Researcher: The target is Cmr5, a subunit of the CRISPR system Cmr complex from Thermotoga: MGTCLEVMKMKTLSLELAKLAMNLVEEVEKDKRDDYLRDVKGLGSMIVQNGLMGTILFLKKKGKNKVVDHLGKMIEHLTLEDGIVERLMENEFLDARTYLKAQIAALECAKWLKRCGEVLLGGEENETT

The starting design is a minibinder of 82 residues: NKRAYAYALLLADVLQDYQKQGVDPDSAIDEVMDELEKILDKDSYKEIKKEVEEYKKKGFKSDDDFDEFIEALKELLKRLSQ

Predicted starting complex, target first:
């Protein structure tokens, strides 16, 4: 992997994350969108307070599989490493550099999931006949 | 339609992030305008393009200028969505 490619990816990450988050949020079934929106609104704060591993384990315990799946896909996109969320769920040790990188990525991913959820799903409460 | 303008508002957030990352304003605007052209109707895009070109002509002398541009773009998008 070239340093130039990583720099270009950082400079364009916001657009790529916005597009990816849009696609993921649109996958959410209509009857589950209110719960999903609530979950992604709090996702960033949860990561800050509990760390990435604590957040993933909590969400899995609460049955929030769609949120965990979306977060994992976006982390994989940013880090170019597959299976990070799965390894954390198996309580597999990641080296400190990989874990820190994944946690930084997770915070950015949570920001875009929240933004996309708010613009795509938040308007549904305001719709009338 | 509602999805197109939701995505357009997200693109305004993309511009704000690019500013914080130090991306060249002209490059950031060009990338976002390419996306807007794909998702908005011709008349809406033309109106946005006209506004964008006026701001580019003035130049972005400070972060406050670019913040003002982003807020103007969001307001225009909201008006066009009605």
């Amino acid at each position: 992997m070239g340093t130039c490619l990583e720099v270009m990816k950082m400079k364009t990450l916001s657009l790529e994350l916005a597009k990816l988050a849009m696609n993921l949020v649109e996958e959410v079934e209509k009857d589950k969108r209110d719960d999903y929106l609530r979950d992604v609104k709090g996702l960033g704060s949860m990561i800050v307070q509990n760390g990435l591993m604590g957040t993933i384990l909590f969400l899995k315990k609460k049955g929030k599989n769609k949120v965990v799946d979306h977060l994992g896909k976006m982390i994989e996109h940013l880090t170019l490493e597959d299976g990070i969320v799965e390894r954390l769920m198996e309580n597999e040790f990641l080296d400190a550099r990989t874990y820190l990188k994944a946690q930084i990525a997770a915070l950015e991913c949570a920001k875009w999931l929240k933004r996309c959820g708010e613009v795509l799903l938040g308007g549904e409460e305001n719709e009338t006949t | 339609n509602k999805r197109a303008y939701a995505y357009a508002l997200l693109l305004a957030d993309v511009l704000q992030d690019y500013q914080k990352q130090g991306v060249d304003p002209d490059s950031a605007i060009d990338e976002v305008m390419d996306e807007l052209e794909k998702i908005l109707d011709k008349d809406s895009y033309k109106e946005i393009k006209k506004e964008v070109e006026e701001y580019k002509k003035k130049g972005f002398k400070s972060d406050d200028d670019f913040d003002e541009f982003i807020e103007a773009l969001k307001e225009l998008l909201k008006r066009l969505s009605q």

Where do they meet?

Modeller: The complexes are models, so every structure and binding outcome here is computed rather than measured. The binder's first helix lies along a hydrophobic strip formed by the target's Leu15, Met22, Trp112, Cys116 and Val119, bordered by Lys19, Glu26, Lys111 and Arg115. Its second helix reaches target Leu15 and Lys19.

Researcher: What does lysine in place of the binder's Ala6 do? The alanine rests against target Val119.

Modeller: Predicted affinity rises, and this becomes the working design. Lys6 touches both Val119 and Leu120, probably because its long hydrocarbon stem covers more surface. Binder Tyr7 also gains a hydrogen bond to target Glu26, while a few packing contacts elsewhere disappear.

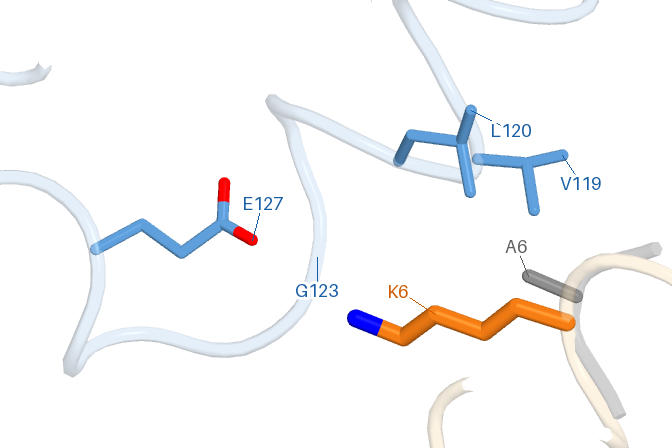
Lysine in place of Ala6 near Val119 and Leu120, with the old side chain gray, the new one orange and target residues blue. Each close-up shows one of several predicted models, with close polar atoms joined by dashes; the description keeps to bonds found in a majority of the models.

Researcher: How about glutamine in place of Leu11, asparagine in place of Val14 and arginine in place of Asp17? Leu11 touches target Met22, Val14 meets Ser14, Leu15 and Trp112, and Asp17 pairs with Lys111 and Arg115.

Modeller: Predicted affinity falls sharply, with no reliable placement of the binder. Two hydrophobic contacts turn polar and an arginine faces positive charges, so any of these could be responsible.

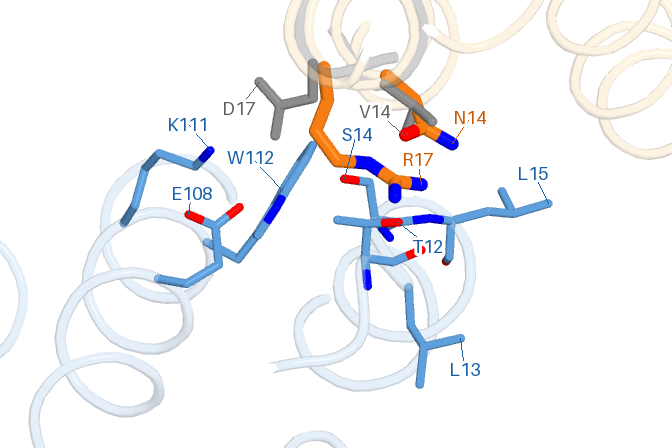
Arg17 and Asn14, overlaid on the earlier pose, near target Leu15, Lys111 and Trp112.

Researcher: And valine in place of Leu11, valine in place of Asp17 and methionine in place of Glu31, which only grazes target Leu15?

Modeller: Predicted affinity falls steeply, and the docking is uncertain. Valine cannot make Asp17's salt bridges and suits helices less than leucine does, which may both matter.

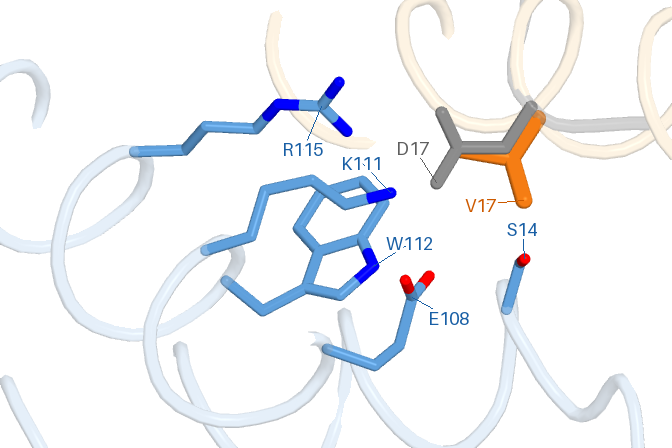
Val17, overlaid on the earlier pose, near target Lys111, Trp112 and Arg115.

Researcher: What about just tyrosine in place of Leu11, beside target Met22?

Modeller: Predicted affinity holds about level, so Leu11 stays. The ring reaches Leu15 and Lys19 as well as Met22, but the wider contact brings no evident gain.

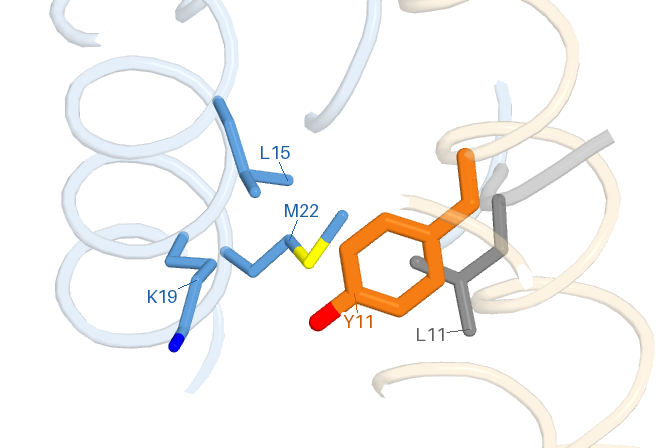
Tyrosine in place of Leu11, with target Leu15, Lys19 and Met22.

Researcher: Take glutamate in place of Arg3, tyrosine in place of Glu31 and methionine in place of Glu35. Arg3 pairs with target Glu26, and Glu35 with Lys19.

Modeller: There is a large fall in predicted affinity, and no dependable pose. Both salt bridges become impossible, and Glu3 may repel the target's Glu26.

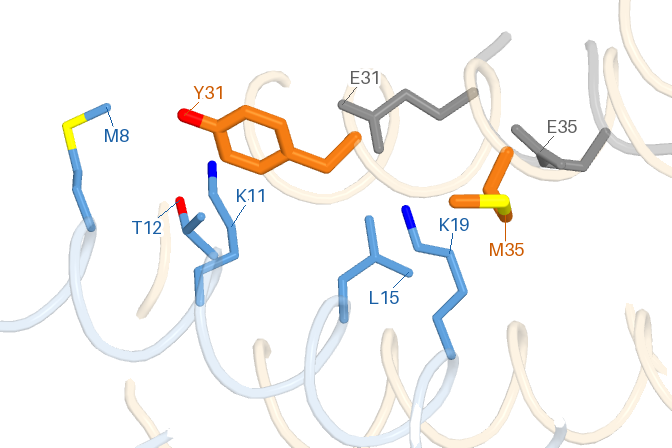
Met35 and Tyr31 near target Thr12, Leu15 and Lys19.

Researcher: Suppose we put tyrosine in place of Leu10, glutamate in place of Asp13, phenylalanine in place of Val14 and tyrosine in place of Asp17. Leu10 nestles among target Met22, Arg115, Cys116, Val119 and Leu120, and the other three touch Trp112.

Modeller: Predicted affinity falls a long way, leaving the binding mode unclear. Three new rings may crowd the centre of the interface, and Asp17's charge is gone.

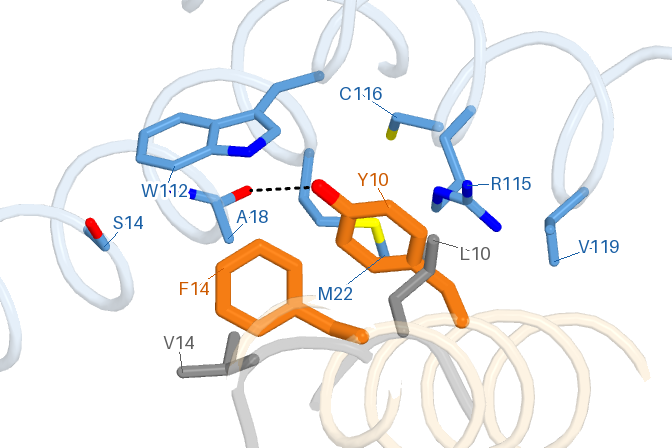
Tyr10 and Phe14 near target Met22, Trp112 and Cys116.

Researcher: What of asparagine in place of Arg3, tyrosine in place of Lys6, phenylalanine in place of Leu11 and threonine in place of Val14? These span the strip from target Glu26 and Val119 to Leu15.

Modeller: This variant's predicted affinity falls heavily, without a trustworthy pose. Tyrosine was tolerated at 11, so I suspect the other mutations more, perhaps threonine's hydroxyl at a hydrophobic contact.

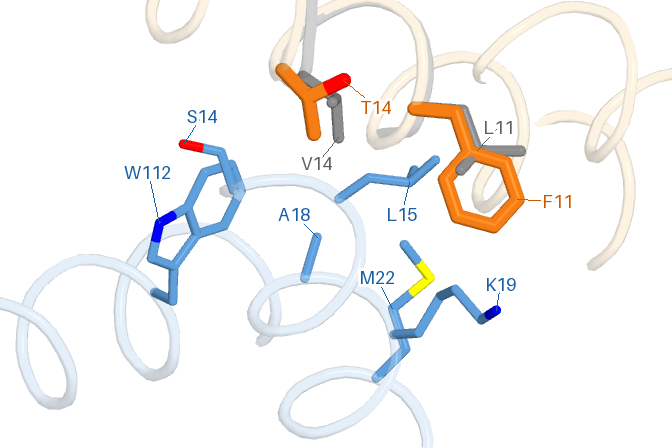
Thr14 and Phe11 near target Leu15, Met22 and Trp112.

Researcher: Consider phenylalanine in place of Tyr7, leucine in place of Gln21, lysine in place of Glu31 and histidine in place of Glu35. Tyr7 hydrogen-bonds to target Glu26, Gln21 to Ser14, and both glutamates lie by Leu15.

Modeller: Predicted affinity falls far, and no convincing complex emerges. Losing both hydrogen-bonding groups and the partner for target Lys19 plausibly adds up.

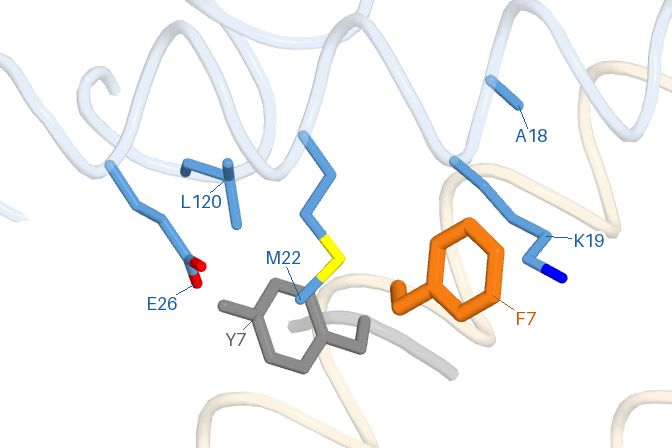
Phenylalanine in place of Tyr7, near target Met22, Glu26 and Leu120.

Researcher: And phenylalanine in place of Lys6, glutamate in place of Tyr7, methionine in place of Leu10 and phenylalanine in place of Glu31? The first three all touch target Leu120.

Modeller: The fall in predicted affinity is large, and the pose is doubtful. Glu7 would put a negative charge beside target Glu26, though its effect isn't isolated.

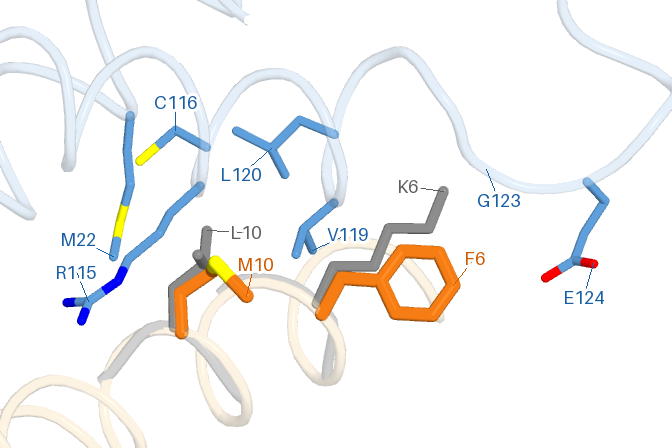
Met10 and Phe6, overlaid on the earlier pose, near target Met22, Val119 and Leu120.

Researcher: What about arginine alone in place of Lys6, which lies on target Val119 and Leu120?

Modeller: Predicted affinity falls. Arg6 keeps Val119, touches Gly123 and forms a salt bridge with Glu127, but leaves Leu120. A bridge to the target's probably flexible tail may be worth less than that packing.

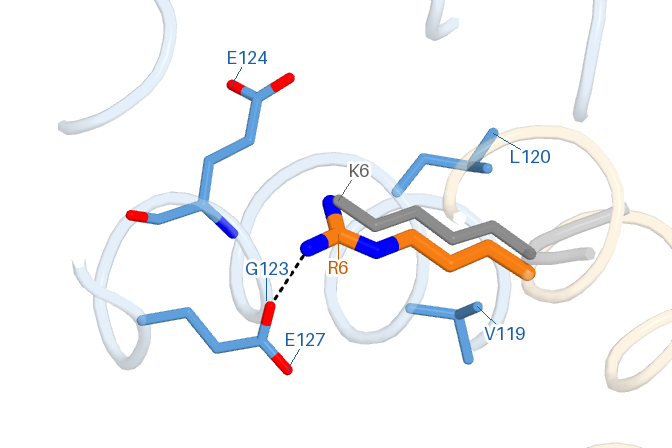
Arginine in place of Lys6, with target Val119, Leu120, Gly123 and Glu127.

Researcher: How about phenylalanine in place of Lys6, glutamate in place of Leu11, alanine in place of Gln21 and alanine in place of Glu35? The originals meet target Val119, Met22, Ser14 and Lys19, respectively.

Modeller: Predicted affinity falls sharply, and the binder finds no reliable position. A charge beside Met22 may be costly, and the alanines remove polar links.

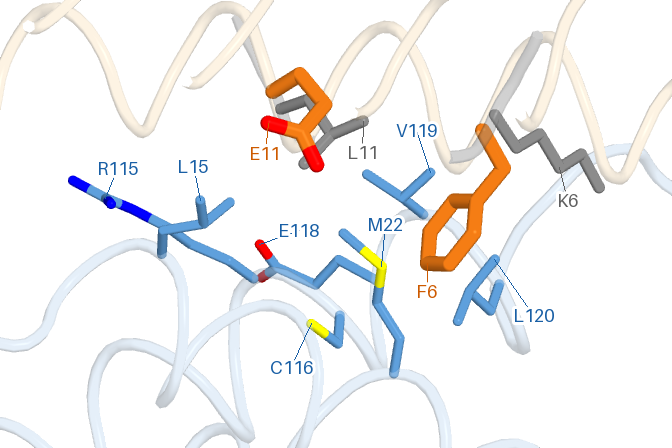
Phe6 and Glu11, overlaid on the earlier pose, near target Met22 and Val119.

Researcher: Take alanine in place of Lys6, tryptophan in place of Asp13, leucine in place of Tyr18 and lysine in place of Glu35. Asp13 touches target Trp112, while Tyr18 touches Ser14 and hydrogen-bonds to Leu15's backbone.

Modeller: Predicted affinity falls steeply, with no settled pose. Alanine undoes the earlier gain at 6, and Lys35 probably repels target Lys19.

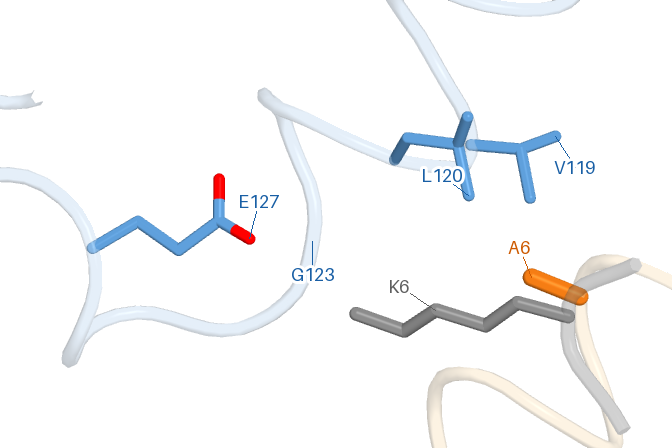
Ala6, overlaid on the earlier pose, near target Val119 and Leu120.

Researcher: And glutamate in place of Lys6, lysine in place of Leu11 and phenylalanine in place of Tyr18, which contact target Val119, Met22 and Ser14?

Modeller: Again predicted affinity falls greatly, and the placement is uncertain. Glu6 would approach the target's acidic tail and Lys11 its Lys19, so repulsion is one possible cause.

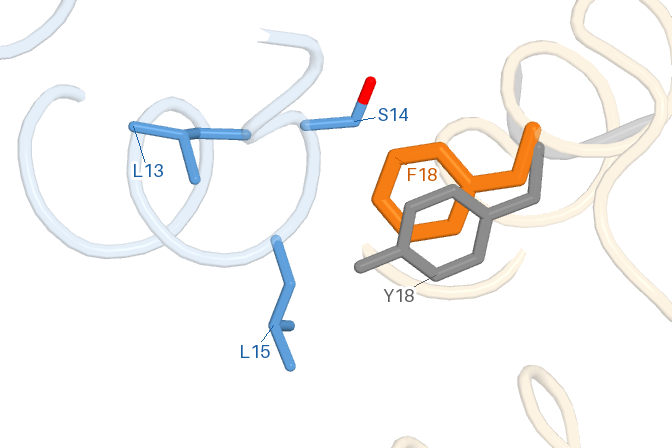
Phe18, overlaid on the earlier pose, near target Leu13, Ser14 and Leu15.

Researcher: What about lysine in place of Tyr7, tyrosine in place of Leu11 and glutamate in place of Lys46? Tyr7 touches target Met22, Glu26 and Leu120, Leu11 touches Met22, and Lys46 has no lasting contact.

Modeller: Predicted affinity rises, and all three enter the working design. Lys7 keeps Met22 and forms a salt bridge with Glu26, Tyr11 spans Leu15, Lys19 and Met22, and Glu46 stays off the interface. Tyr11 was neutral alone, so the new bridge is a plausible contributor, though the mutations may act together.

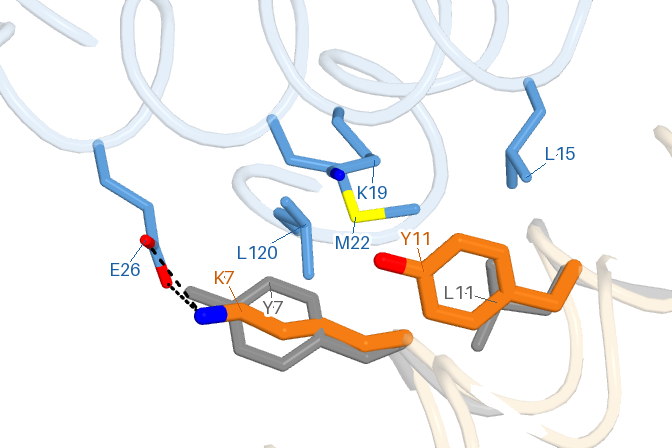
Lys7 and Tyr11 with target Leu15, Lys19, Met22 and Glu26.

Researcher: Suppose we put methionine in place of Arg3, aspartate in place of Tyr18, glutamate in place of Asp34 and alanine in place of Val52. Arg3 pairs with target Glu26 but lies near Arg33, Tyr18 meets Ser14 and Leu15, and the others have no steady partner.

Modeller: Predicted affinity rises, so the working design takes all four. Met3 settles on target Leu120, Asp18 hydrogen-bonds to Thr12, and binder Val23 now touches Thr12 too. Positions 34 and 52 remain out of contact. With Lys7 serving Glu26, Arg3 may be dispensable, and removing it could ease repulsion, but no single mutation can take the credit.

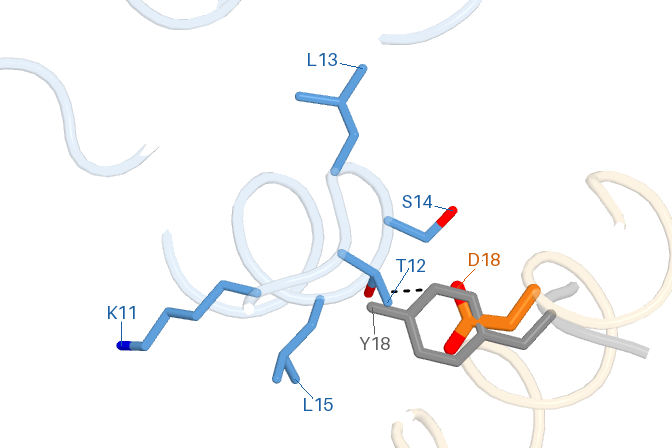
Aspartate in place of Tyr18, near target Thr12, Ser14 and Leu15.

Researcher: What of leucine in place of Met3, lysine in place of Tyr11, glycine in place of Asp13 and lysine in place of Glu31? The first three touch target Leu120, Met22 and Trp112, and Glu31 now hydrogen-bonds to Thr12's backbone.

Modeller: Predicted affinity falls heavily, with no credible pose. Glycine may weaken the helix, and both lysines would approach positive target residues.

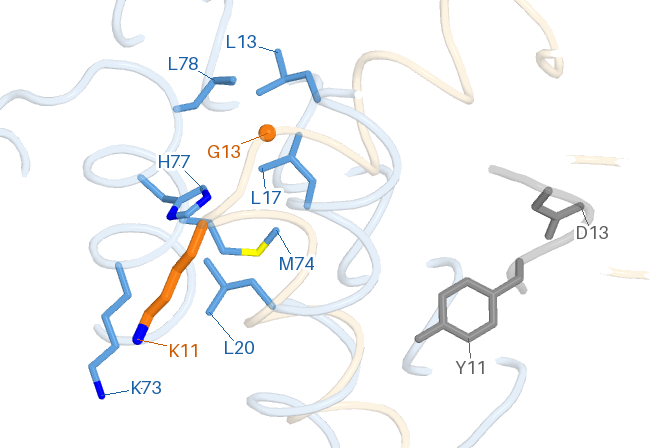
Lys11 and Gly13, overlaid on the earlier pose, with target Leu13, Leu17 and Leu20.

Researcher: And tyrosine in place of Leu10, phenylalanine in place of Val14, serine in place of Asp18 and leucine in place of Glu35? Leu10 and Val14 cover the target's hydrophobic strip, Asp18 holds Thr12, and Glu35 pairs with Lys19.

Modeller: Predicted affinity falls a long way. Tyr10 hydrogen-bonds to target Ala18's backbone and Phe14 adds Leu13, but the Thr12 hydrogen bond and Lys19 salt bridge vanish, and binder Asp13 leaves Trp112. Extra bulk apparently fails to make up for those losses.

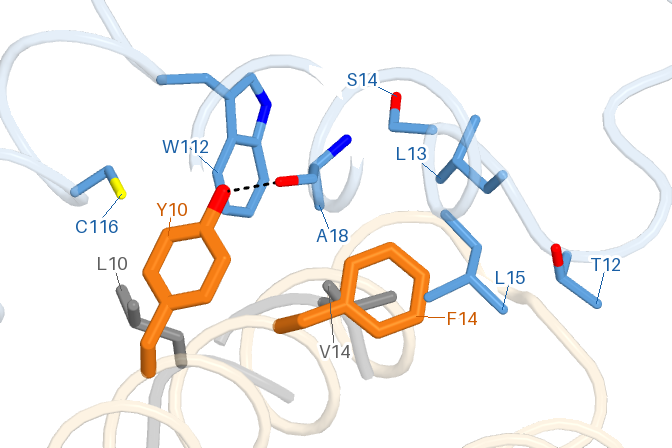
Tyr10 and Phe14 with target Leu15, Ala18, Trp112 and Cys116.

Researcher: Which design comes out best?

Modeller: The working design carrying Met3, Lys6, Lys7, Tyr11, Asp18, Glu34, Glu46 and Ala52. Its predicted affinity is far above the starting design's, and its interface is modelled with confidence: NKMAYKKALLYADVLQDDQKQGVDPDSAIDEVMEELEKILDKDSYEEIKKEAEEYKKKGFKSDDDFDEFIEALKELLKRLSQ

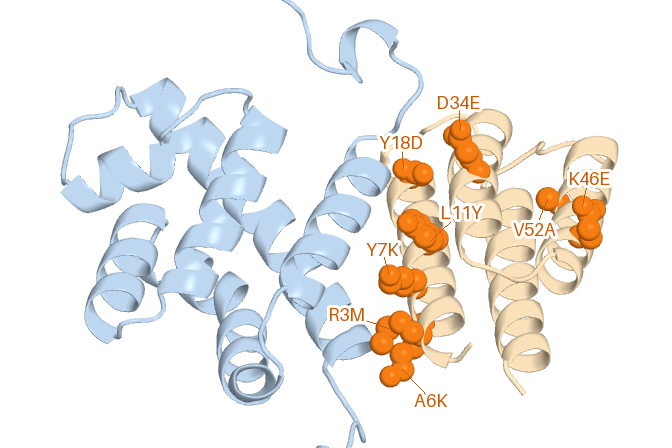
The whole final complex, with the target pale blue, the binder pale orange and side chains that differ from the start as orange spheres.

Researcher: So what does this target want from a binder?

Modeller: The predictions favor moderately sized hydrophobic residues at the centre, with binder Leu10 against target Met22 and Cys116, and Val14 against Leu15 and Trp112. Position 11 accepts leucine or tyrosine. Long, flexible side chains suit the helix's start: Met3 on Leu120, Lys6 on Val119, and Lys7 crossing Met22 to reach Glu26.

Around that core, they favor acids facing the target's bases, Asp17 for Lys111 and Arg115 and Glu35 for Lys19, with hydrogen bonds from Asp18 and Glu31 to Thr12 and from Gln21 to Ser14.

They disfavor arginine at 6 and, less certainly because these came in combinations, rings at 10 and 14, polar residues at 14, charges at 11, and losing the acids at 17, 31 or 35.